Student: This site on the FMN-binding negative transcriptional regulator from Pseudomonadota is mostly strands, rich in aromatic and aliphatic side chains with some polar ones among them. How can a helical minibinder cover such a surface?

The target sequence is MIHPFSTWTNQDVADLIAAHPLAWIVSSGPAGFHATPLPLLADLDGEGRLVSLTGHMARSNPLVEVLERDGRALALFMGPHGYISPSWMSDRTQAPTWNYAVLRVEVRVRFSAVTVDEALDRLSSAMEVDRPKAWSPDEMGERLHRLGRGVIAFRADVERLDGRFKLGQDERDDVYADIMTGLGPGDLADWMGRFNPDR

The 86-residue starting binder is GESEEEREERRRRNEAAFEALMAELEAVKTKEEMNAVFEKFMKDANPELGEFLGALYAIMSEAFKQGYSKEQRFAQAYVVYYAMFS

Structure prediction before any mutation:
């Protein structure tokens, strides 16, 4: 059975990561599972396919030791999500549900595959785009060196990518319209519109 | 391999377990209470559910330490479930 929520494009992945760069990095070690939220940047190939994620973490983060032993990890990107209430619908026999856009990325983390300066420059460029008087790390002067000694940069090579985009694609037209009215404008509504372009 | 009926039954069981977990977490106010709920559900978990519970526990523990509200932690839990169980 084909699931309509597993149909997405390279551009959907790139756009979701760009809009929601803060992801959970999760890995297990001898003492159990470890998780931390980190901003991650998408590295794309010439066809727009996600090939790696670039990030950094504090050297004191327990994940550093875990990932140095075994670089396998899970990156979970949590895009727009929300409860869909039958109270918005004329057809009151509809079941409640959640809509969401999420990515599950199985990765292999390599420390020292990118310099701290490169990782910080890329992150600032991404977050400062379209800001007036955009800030850059160079403005820190000597503080950049001190900050840099406390962090470690990494590349996380993508081994498997799975997306779940439950965004109203399977709803009847009347139910879809009721949901869009009930949600109102916002990130989840924008992504529902994106996945239903002819409605 | 696993039949389609067996796969569907496992999905229902995992979903029921997740909903039961979330219902118990509703009353949790402290990290220690959260630990106890997760320990309870881990005890009888099949391997697939056990891996999910381990990852979820790590995420919710870190979110708790970072001061996420209960609403924020619950949103994390639902999204992690959908990301991991398809």
């Amino acid at each position: 059975m084909i699931h309509p929520f597993s149909t997405w494009t390279n551009q959907d992945v790139a756009d979701l990561i760009a809009a929601h760069p803060l992801a959970w990095i999760v890995s297990s070690g001898p003492a159990g599972f470890h998780a931390t939220p980190l901003p991650l940047l998408a590295d794309l190939d010439g066809e727009g396919r996600l090939v790696s994620l670039t990030g950094h973490m504090a050297r004191s983060n327990p994940l550093v030791e875990v990932l140095e032993r075994d670089g396998r990890a899970l990156a979970l990107f949590m895009g727009p999500h929300g409860y869909i209430s039958p109270s918005w619908m004329s057809d009151r026999t509809q079941a409640p549900t959640w809509n969401y856009a999420v990515l599950r990325v199985e990765v292999r983390v390599r420390f020292s595959a990118v310099t701290v300066d490169e990782a910080l420059d890329r992150l600032s460029s991404a977050m400062e785009v379209d800001r007036p008087k955009a800030w850059s790390p160079d403005e820190m002067g000597e503080r950049l060196h001190r900050l840099g000694r406390g962090v470690i940069a990494f590349r996380a090579d993508v081994e498997r990518l799975d997306g779940r985009f439950k965004l109203g694609q399977d709803e009847r037209d009347d139910v879809y319209a009721d949901i869009m009215t009930g949600l109102g404008p916002g990130d989840l509504a924008d992504w529902m519109g994106r996945f239903n372009p002819d409605r | 391999g696993e039949s389609e009926e067996e796969r569907e039954e496992r999905r229902r069981r995992n979903e029921a377990a997740f909903e039961a977990l979330m219902a118990e977490l509703e009353a949790v106010k402290t990290k220690e209470e959260m630990n106890a709920v997760f320990e309870k559900f881990m005890k009888d978990a099949n391997p697939e559910l056990g891996e999910f519970l381990g990852a979820l526990y790590a995420i919710m523990s870190e979110a708790f330490k970072q001061g996420y509200s209960k609403e924020q932690r619950f949103a994390q839990a639902y999204v992690v479930y959908y990301a991991m169980f398809s």

Tutor: It faces the site with helices 3 and 4. We can follow replacements in the binder, comparing each with the best design so far, the reference; the residues they contact belong to the target. All structures and binding effects here are computed, and however plausible, none is measured.

Student: What does A55E do in the first round? A55, in helix 3, rests against the target's F33.

Tutor: The modelled interface deteriorates sharply, and no reliable binding arrangement emerges. A carboxylate probably pays heavily for shedding water beside an aromatic ring.

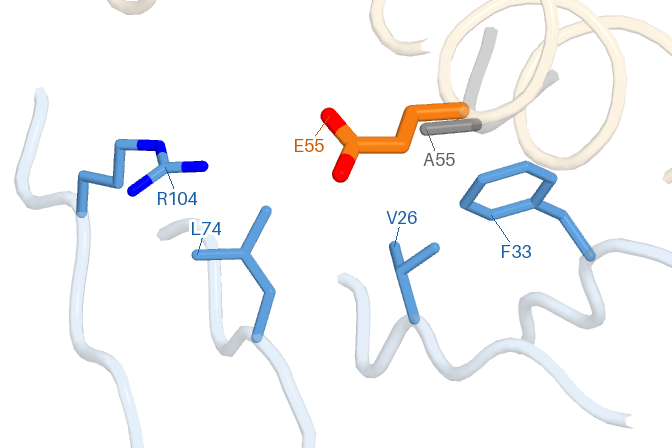
A55E near the target's V26, F33 and L74, with the old side chain gray, the new one orange and target residues blue. Dashes in these pictures mark polar contacts in a single prediction; some don't hold up in repeat predictions, and the text doesn't count them.

Student: And V79Y, in helix 4, where valine touches M78, H81 and V102?

Tutor: Predicted affinity is essentially unchanged, so valine stays. Tyrosine keeps only M78; perhaps its larger surface offsets the lost contacts.

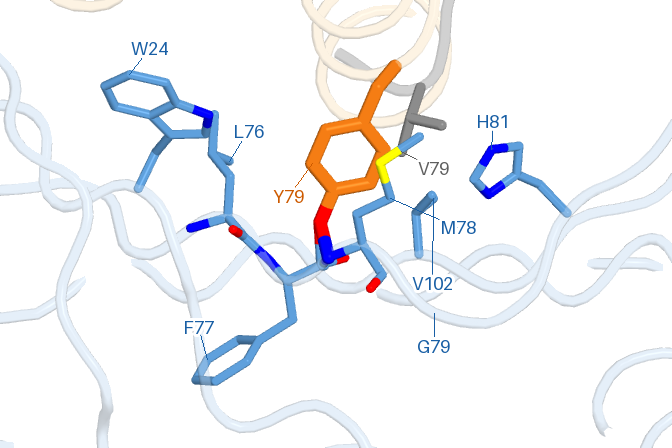
V79Y with target residues including M78, H81 and V102.

Student: E62, in helix 3, lies against W24. What about E62H?

Tutor: The calculation strongly disfavors it and cannot place the binder with confidence. A rigid ring may fit poorly where glutamate's flexible chain lies along the tryptophan.

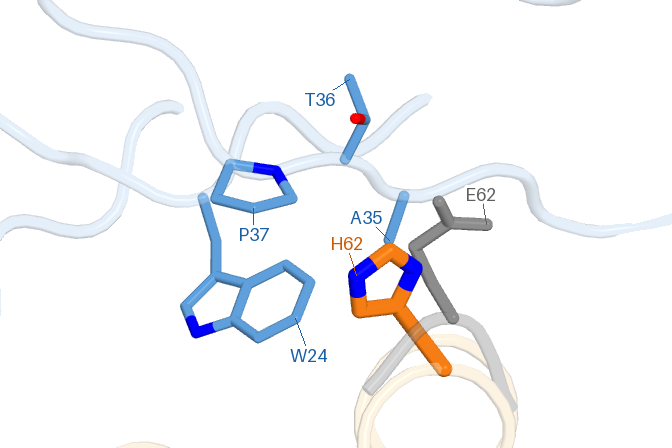
E62H beside the target's W24, A35, T36 and P37.

Student: A58L/E62M changes that position again, along with an alanine touching F33 and H34.

Tutor: It scores far below the reference, with no dependable docking. Leucine might crowd a close approach, or the glutamate might be missed; the pair cannot tell us which.

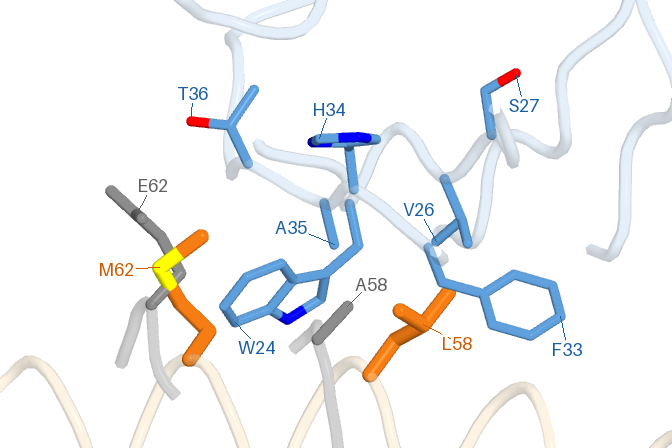
A58L/E62M with target residues including W24, F33 and H34.

Student: How does Y78I/Y82F fare? In helix 4, the binder's Y78 grazes W98 and its Y82 leans on Y100.

Tutor: The predicted effect is negative. Isoleucine makes fuller contact with W98 and phenylalanine keeps Y100, so the contacts do not explain the loss.

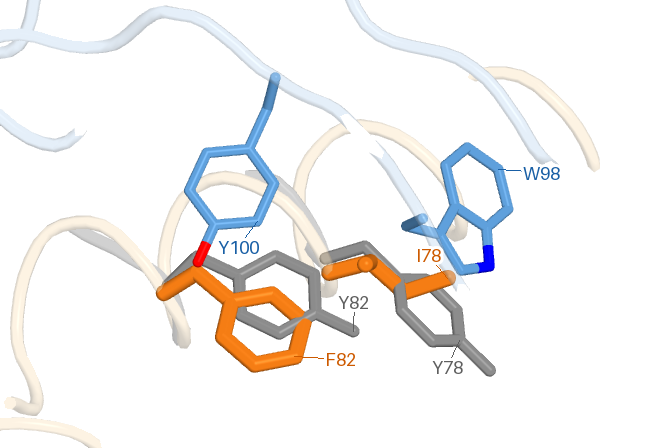
Y78I/Y82F beside the target's W98 and Y100.

Student: Next is I59M/A83L. I59, in helix 3, meets W24 and V26, while A83, in helix 4, meets V102.

Tutor: Predicted affinity decreases steeply, and the binder's placement becomes uncertain. Both new residues are hydrophobic, which suggests a problem of shape or size at one position or both.

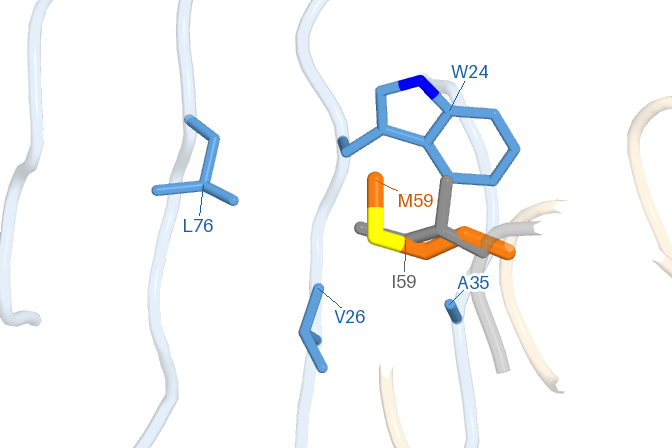
I59M near the target's W24, V26, A35 and L76.

Student: What if E62S shortens the side chain against W24?

Tutor: It scores below the reference. Serine still touches W24 and adds a hydrogen bond to the backbone of A35, but presumably covers less of the ring. A new hydrogen bond need not make a net gain.

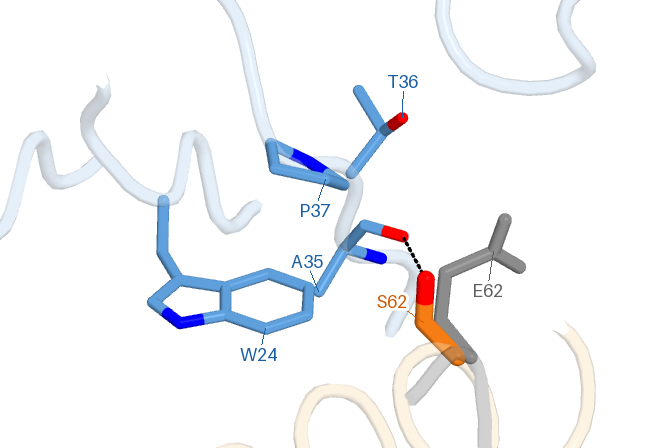
E62S beside the target's W24, A35, T36 and P37.

Student: And I59Y/A83E, again at the residues facing W24, V26 and V102?

Tutor: The predicted effect is strongly negative, leaving no trustworthy arrangement. Tyrosine could be too bulky, and glutamate could bring charge against a valine; either might suffice.

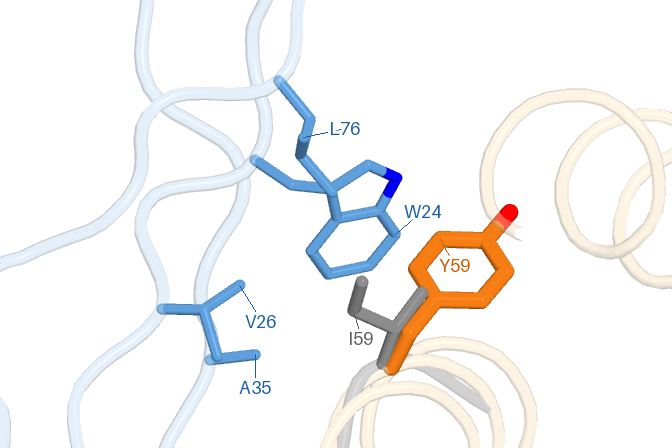
I59Y laid onto the earlier design's pose, near the target's W24, V26 and L76.

Student: A55V returns to the alanine on F33. What happens?

Tutor: The modelled interface improves, and this becomes the reference. Valine keeps F33 and also reaches V26. There seems to be room for a little more hydrocarbon here, in a spot that glutamate suits badly.

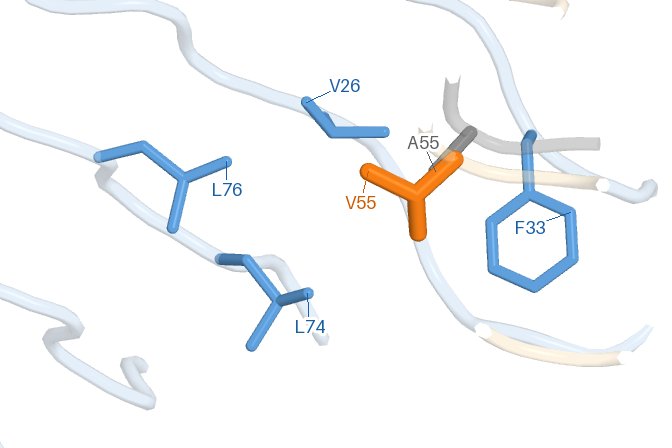
A55V among the target's V26, F33, L74 and L76.

Student: Then Q66L/V79M? Q66, in helix 3, touches P37, and V79 now touches just M78.

Tutor: Predicted affinity increases greatly, so both replacements join V55 in the reference. Leucine keeps P37, methionine spans M78, H81 and V102, and the binder's V80 gains contact with M78. A nonpolar partner for proline and a longer reach across the strands could both help, but their shares are unresolved.

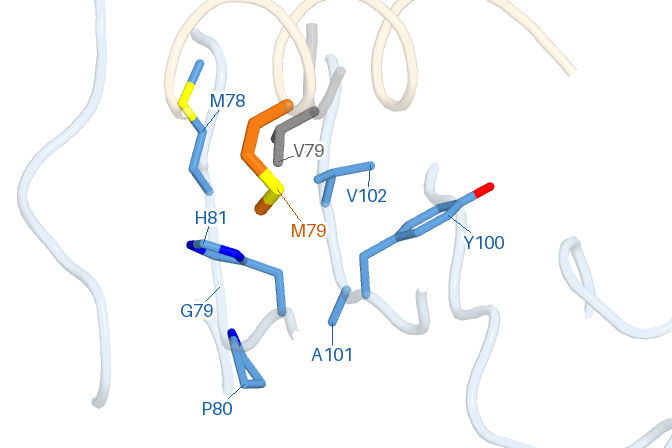
V79M with target residues including M78, H81 and V102.

Student: What does I59N do on its own, where isoleucine meets W24 and V26?

Tutor: The modelled interface deteriorates severely, and no convincing complex forms. Asparagine is similar in size but polar, so this spot probably needs a nonpolar surface. Here the loss can be assigned to position 59 alone.

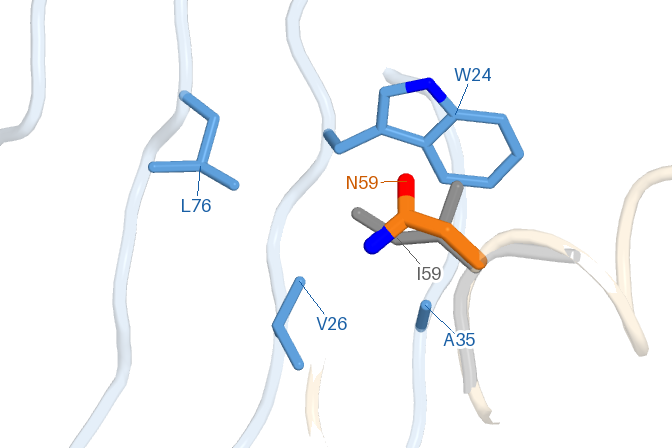
I59N laid onto the earlier design's pose, near the target's W24, V26 and L76.

Student: In E51L/Y82N, helix 3's E51 only brushes F33, while Y82 contacts Y100 and V102.

Tutor: The pair scores level with the reference and is not kept. Leucine settles against F33; asparagine loses V102 but still touches Y100 and hydrogen-bonds to it. Gains and losses may cancel, or both may be small.

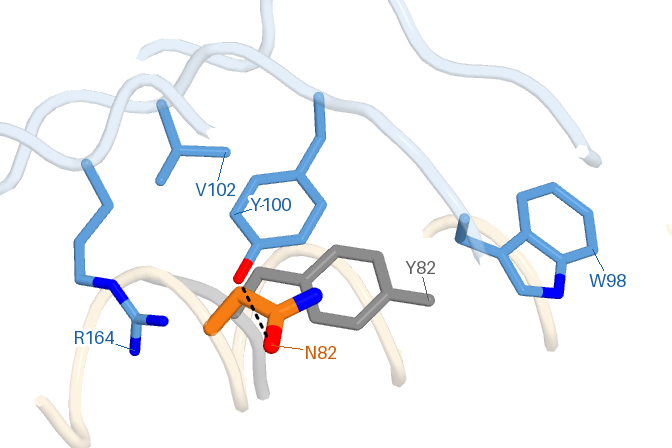
Y82N near the target's W98, Y100, V102 and R164.

Student: What about G54S/V80G? G54, in helix 3, skims F33, and V80, in helix 4, sits on L76 and M78.

Tutor: This is disfavored by the calculation. Serine meets F33, but glycine has no lasting contact with the target. Lost hydrophobic packing and a less stable helix are plausible causes, though serine may contribute.

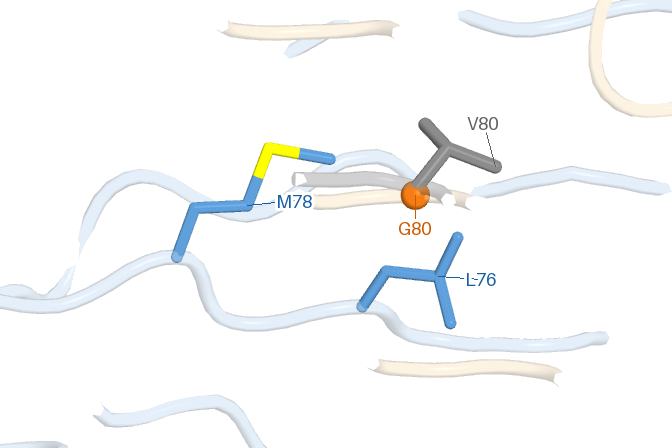
V80G beside the target's L76 and M78.

Student: How does M79I compare, given methionine's contacts with M78, H81 and V102?

Tutor: Predicted affinity decreases. Isoleucine keeps M78 and V102 but misses H81, and the binder's V80 loses M78. Branching close to the backbone may limit its reach.

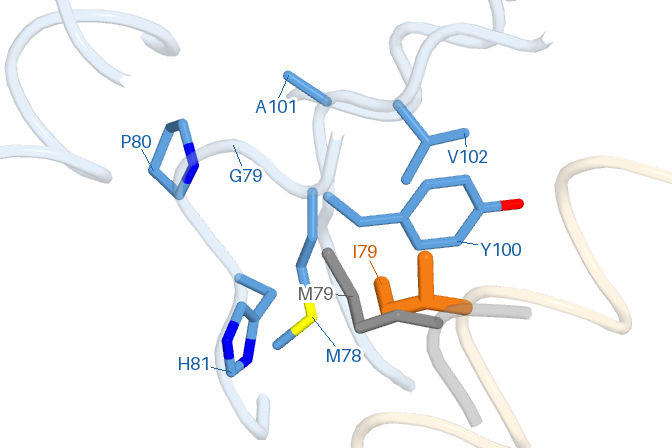
M79I with target residues including M78, H81 and V102.

Student: M79K/S86R replaces the same methionine, plus the terminal serine, which has a backbone hydrogen bond with R164.

Tutor: The modelled interface deteriorates. Lysine retains methionine's partners and hydrogen-bonds to the backbone of G79, while the new arginine scarcely meets R164. Partly burying lysine's charge could be costly, as could bringing two arginines together.

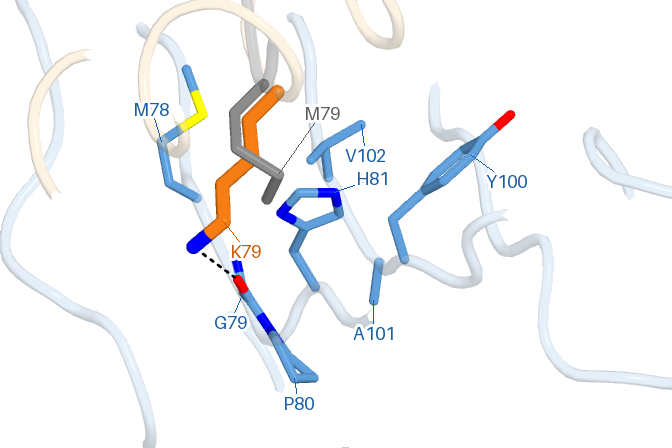
M79K with target residues including M78, G79, H81 and V102.

Student: And M79L, at that same contact with M78, H81 and V102?

Tutor: The predicted effect is neutral, so methionine stays. Leucine keeps those partners and adds Y100, and the binder's F85 gains a backbone hydrogen bond with R164. Branching farther out than isoleucine, it apparently fills the space about as well as methionine.

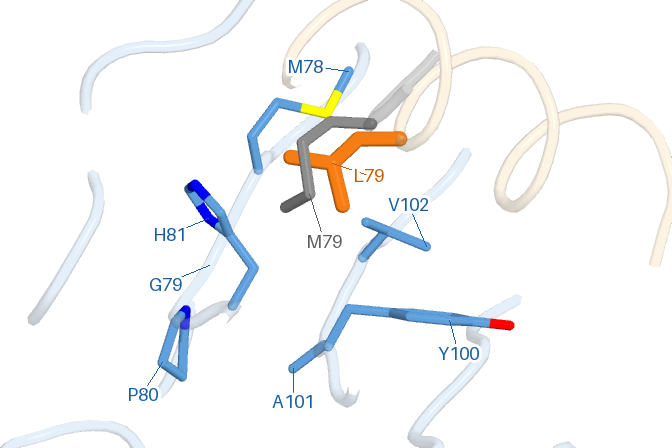
M79L with target residues including M78, H81, Y100 and V102.

Student: What of L66M/A75I? L66 touches P37, and A75, in helix 4, has no persistent target partner.

Tutor: The calculation shows no real preference, and the reference stands. Methionine keeps P37 and isoleucine reaches H81. Elsewhere, the binder's V55 gains L74 while its Y68 loses W24, so this may be an even trade.

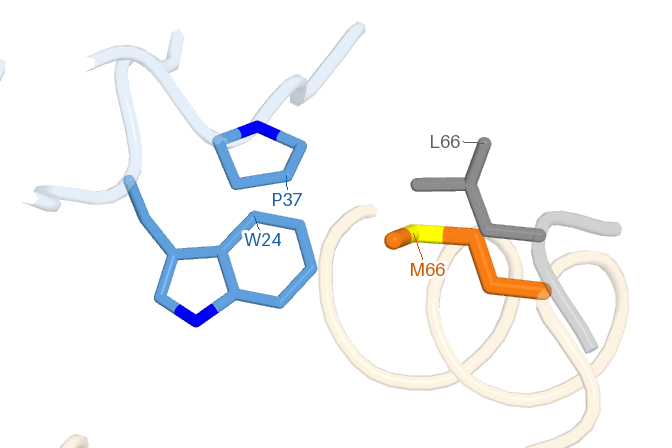
L66M beside the target's W24 and P37.

Student: And G54A/M84F? G54 is at the fringe of F33, and M84, in helix 4, lightly touches L74 and R104.

Tutor: Predicted affinity holds about steady, so neither is adopted. Both new residues engage those neighbors more fully, but the binder's V80 loses M78, possibly offsetting the gain.

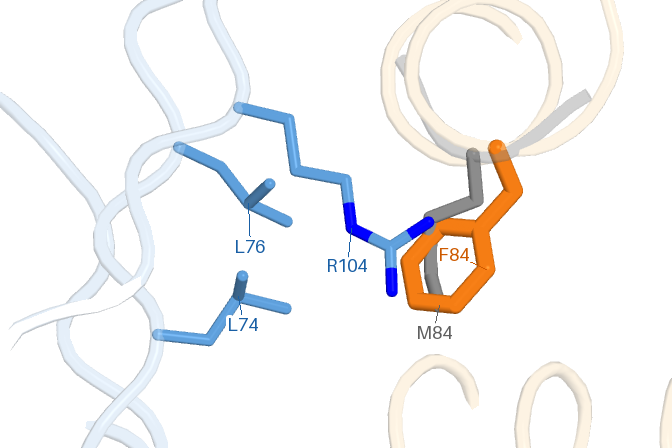
M84F near the target's L74, L76 and R104.

Student: Which design is best overall?

Tutor: A55V/Q66L/V79M, which scores far above the start and has a confidently predicted interface.

Its sequence is GESEEEREERRRRNEAAFEALMAELEAVKTKEEMNAVFEKFMKDANPELGEFLGVLYAIMSEAFKLGYSKEQRFAQAYMVYYAMFS

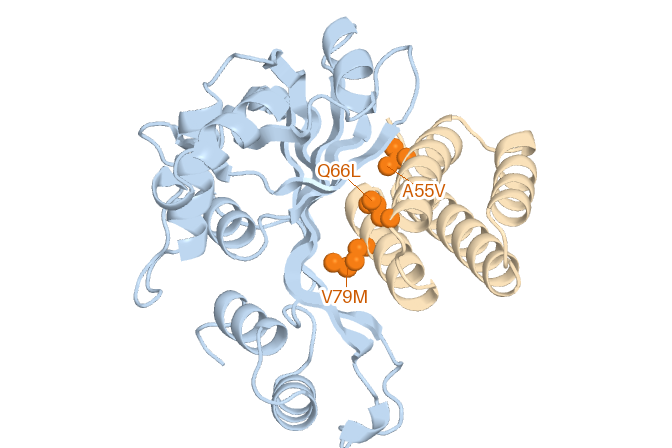
The whole final complex, with the target pale blue, the binder pale orange and side chains that differ from the start as orange spheres.

Student: So what does this target want from a binder?

Tutor: The predictions favor closely fitted, mostly nonpolar side chains. On helix 3, that means valine at 55 against the target's V26 and F33, isoleucine at 59 against W24 and V26, and leucine or perhaps methionine at 66 against P37. Glutamate is the best residue tried at 62, alongside W24. The binder's A63, Y68 and hydrogen-bonding Q76 also surround that tryptophan, though none is varied.

On helix 4, they favor methionine or leucine at 79, across the target's M78, H81 and V102, with valine retained at 80 against L76 and M78. The binder's Y82 covers Y100 and V102, and its S86 hydrogen-bonds with R164.

They argue against glutamate at 55, asparagine at 59, histidine or serine at 62, and isoleucine at 79. Enlarging the alanines at 58 and 83, glycine at 80 and positive charge at 79 or 86 also look risky, although that evidence comes only from paired replacements.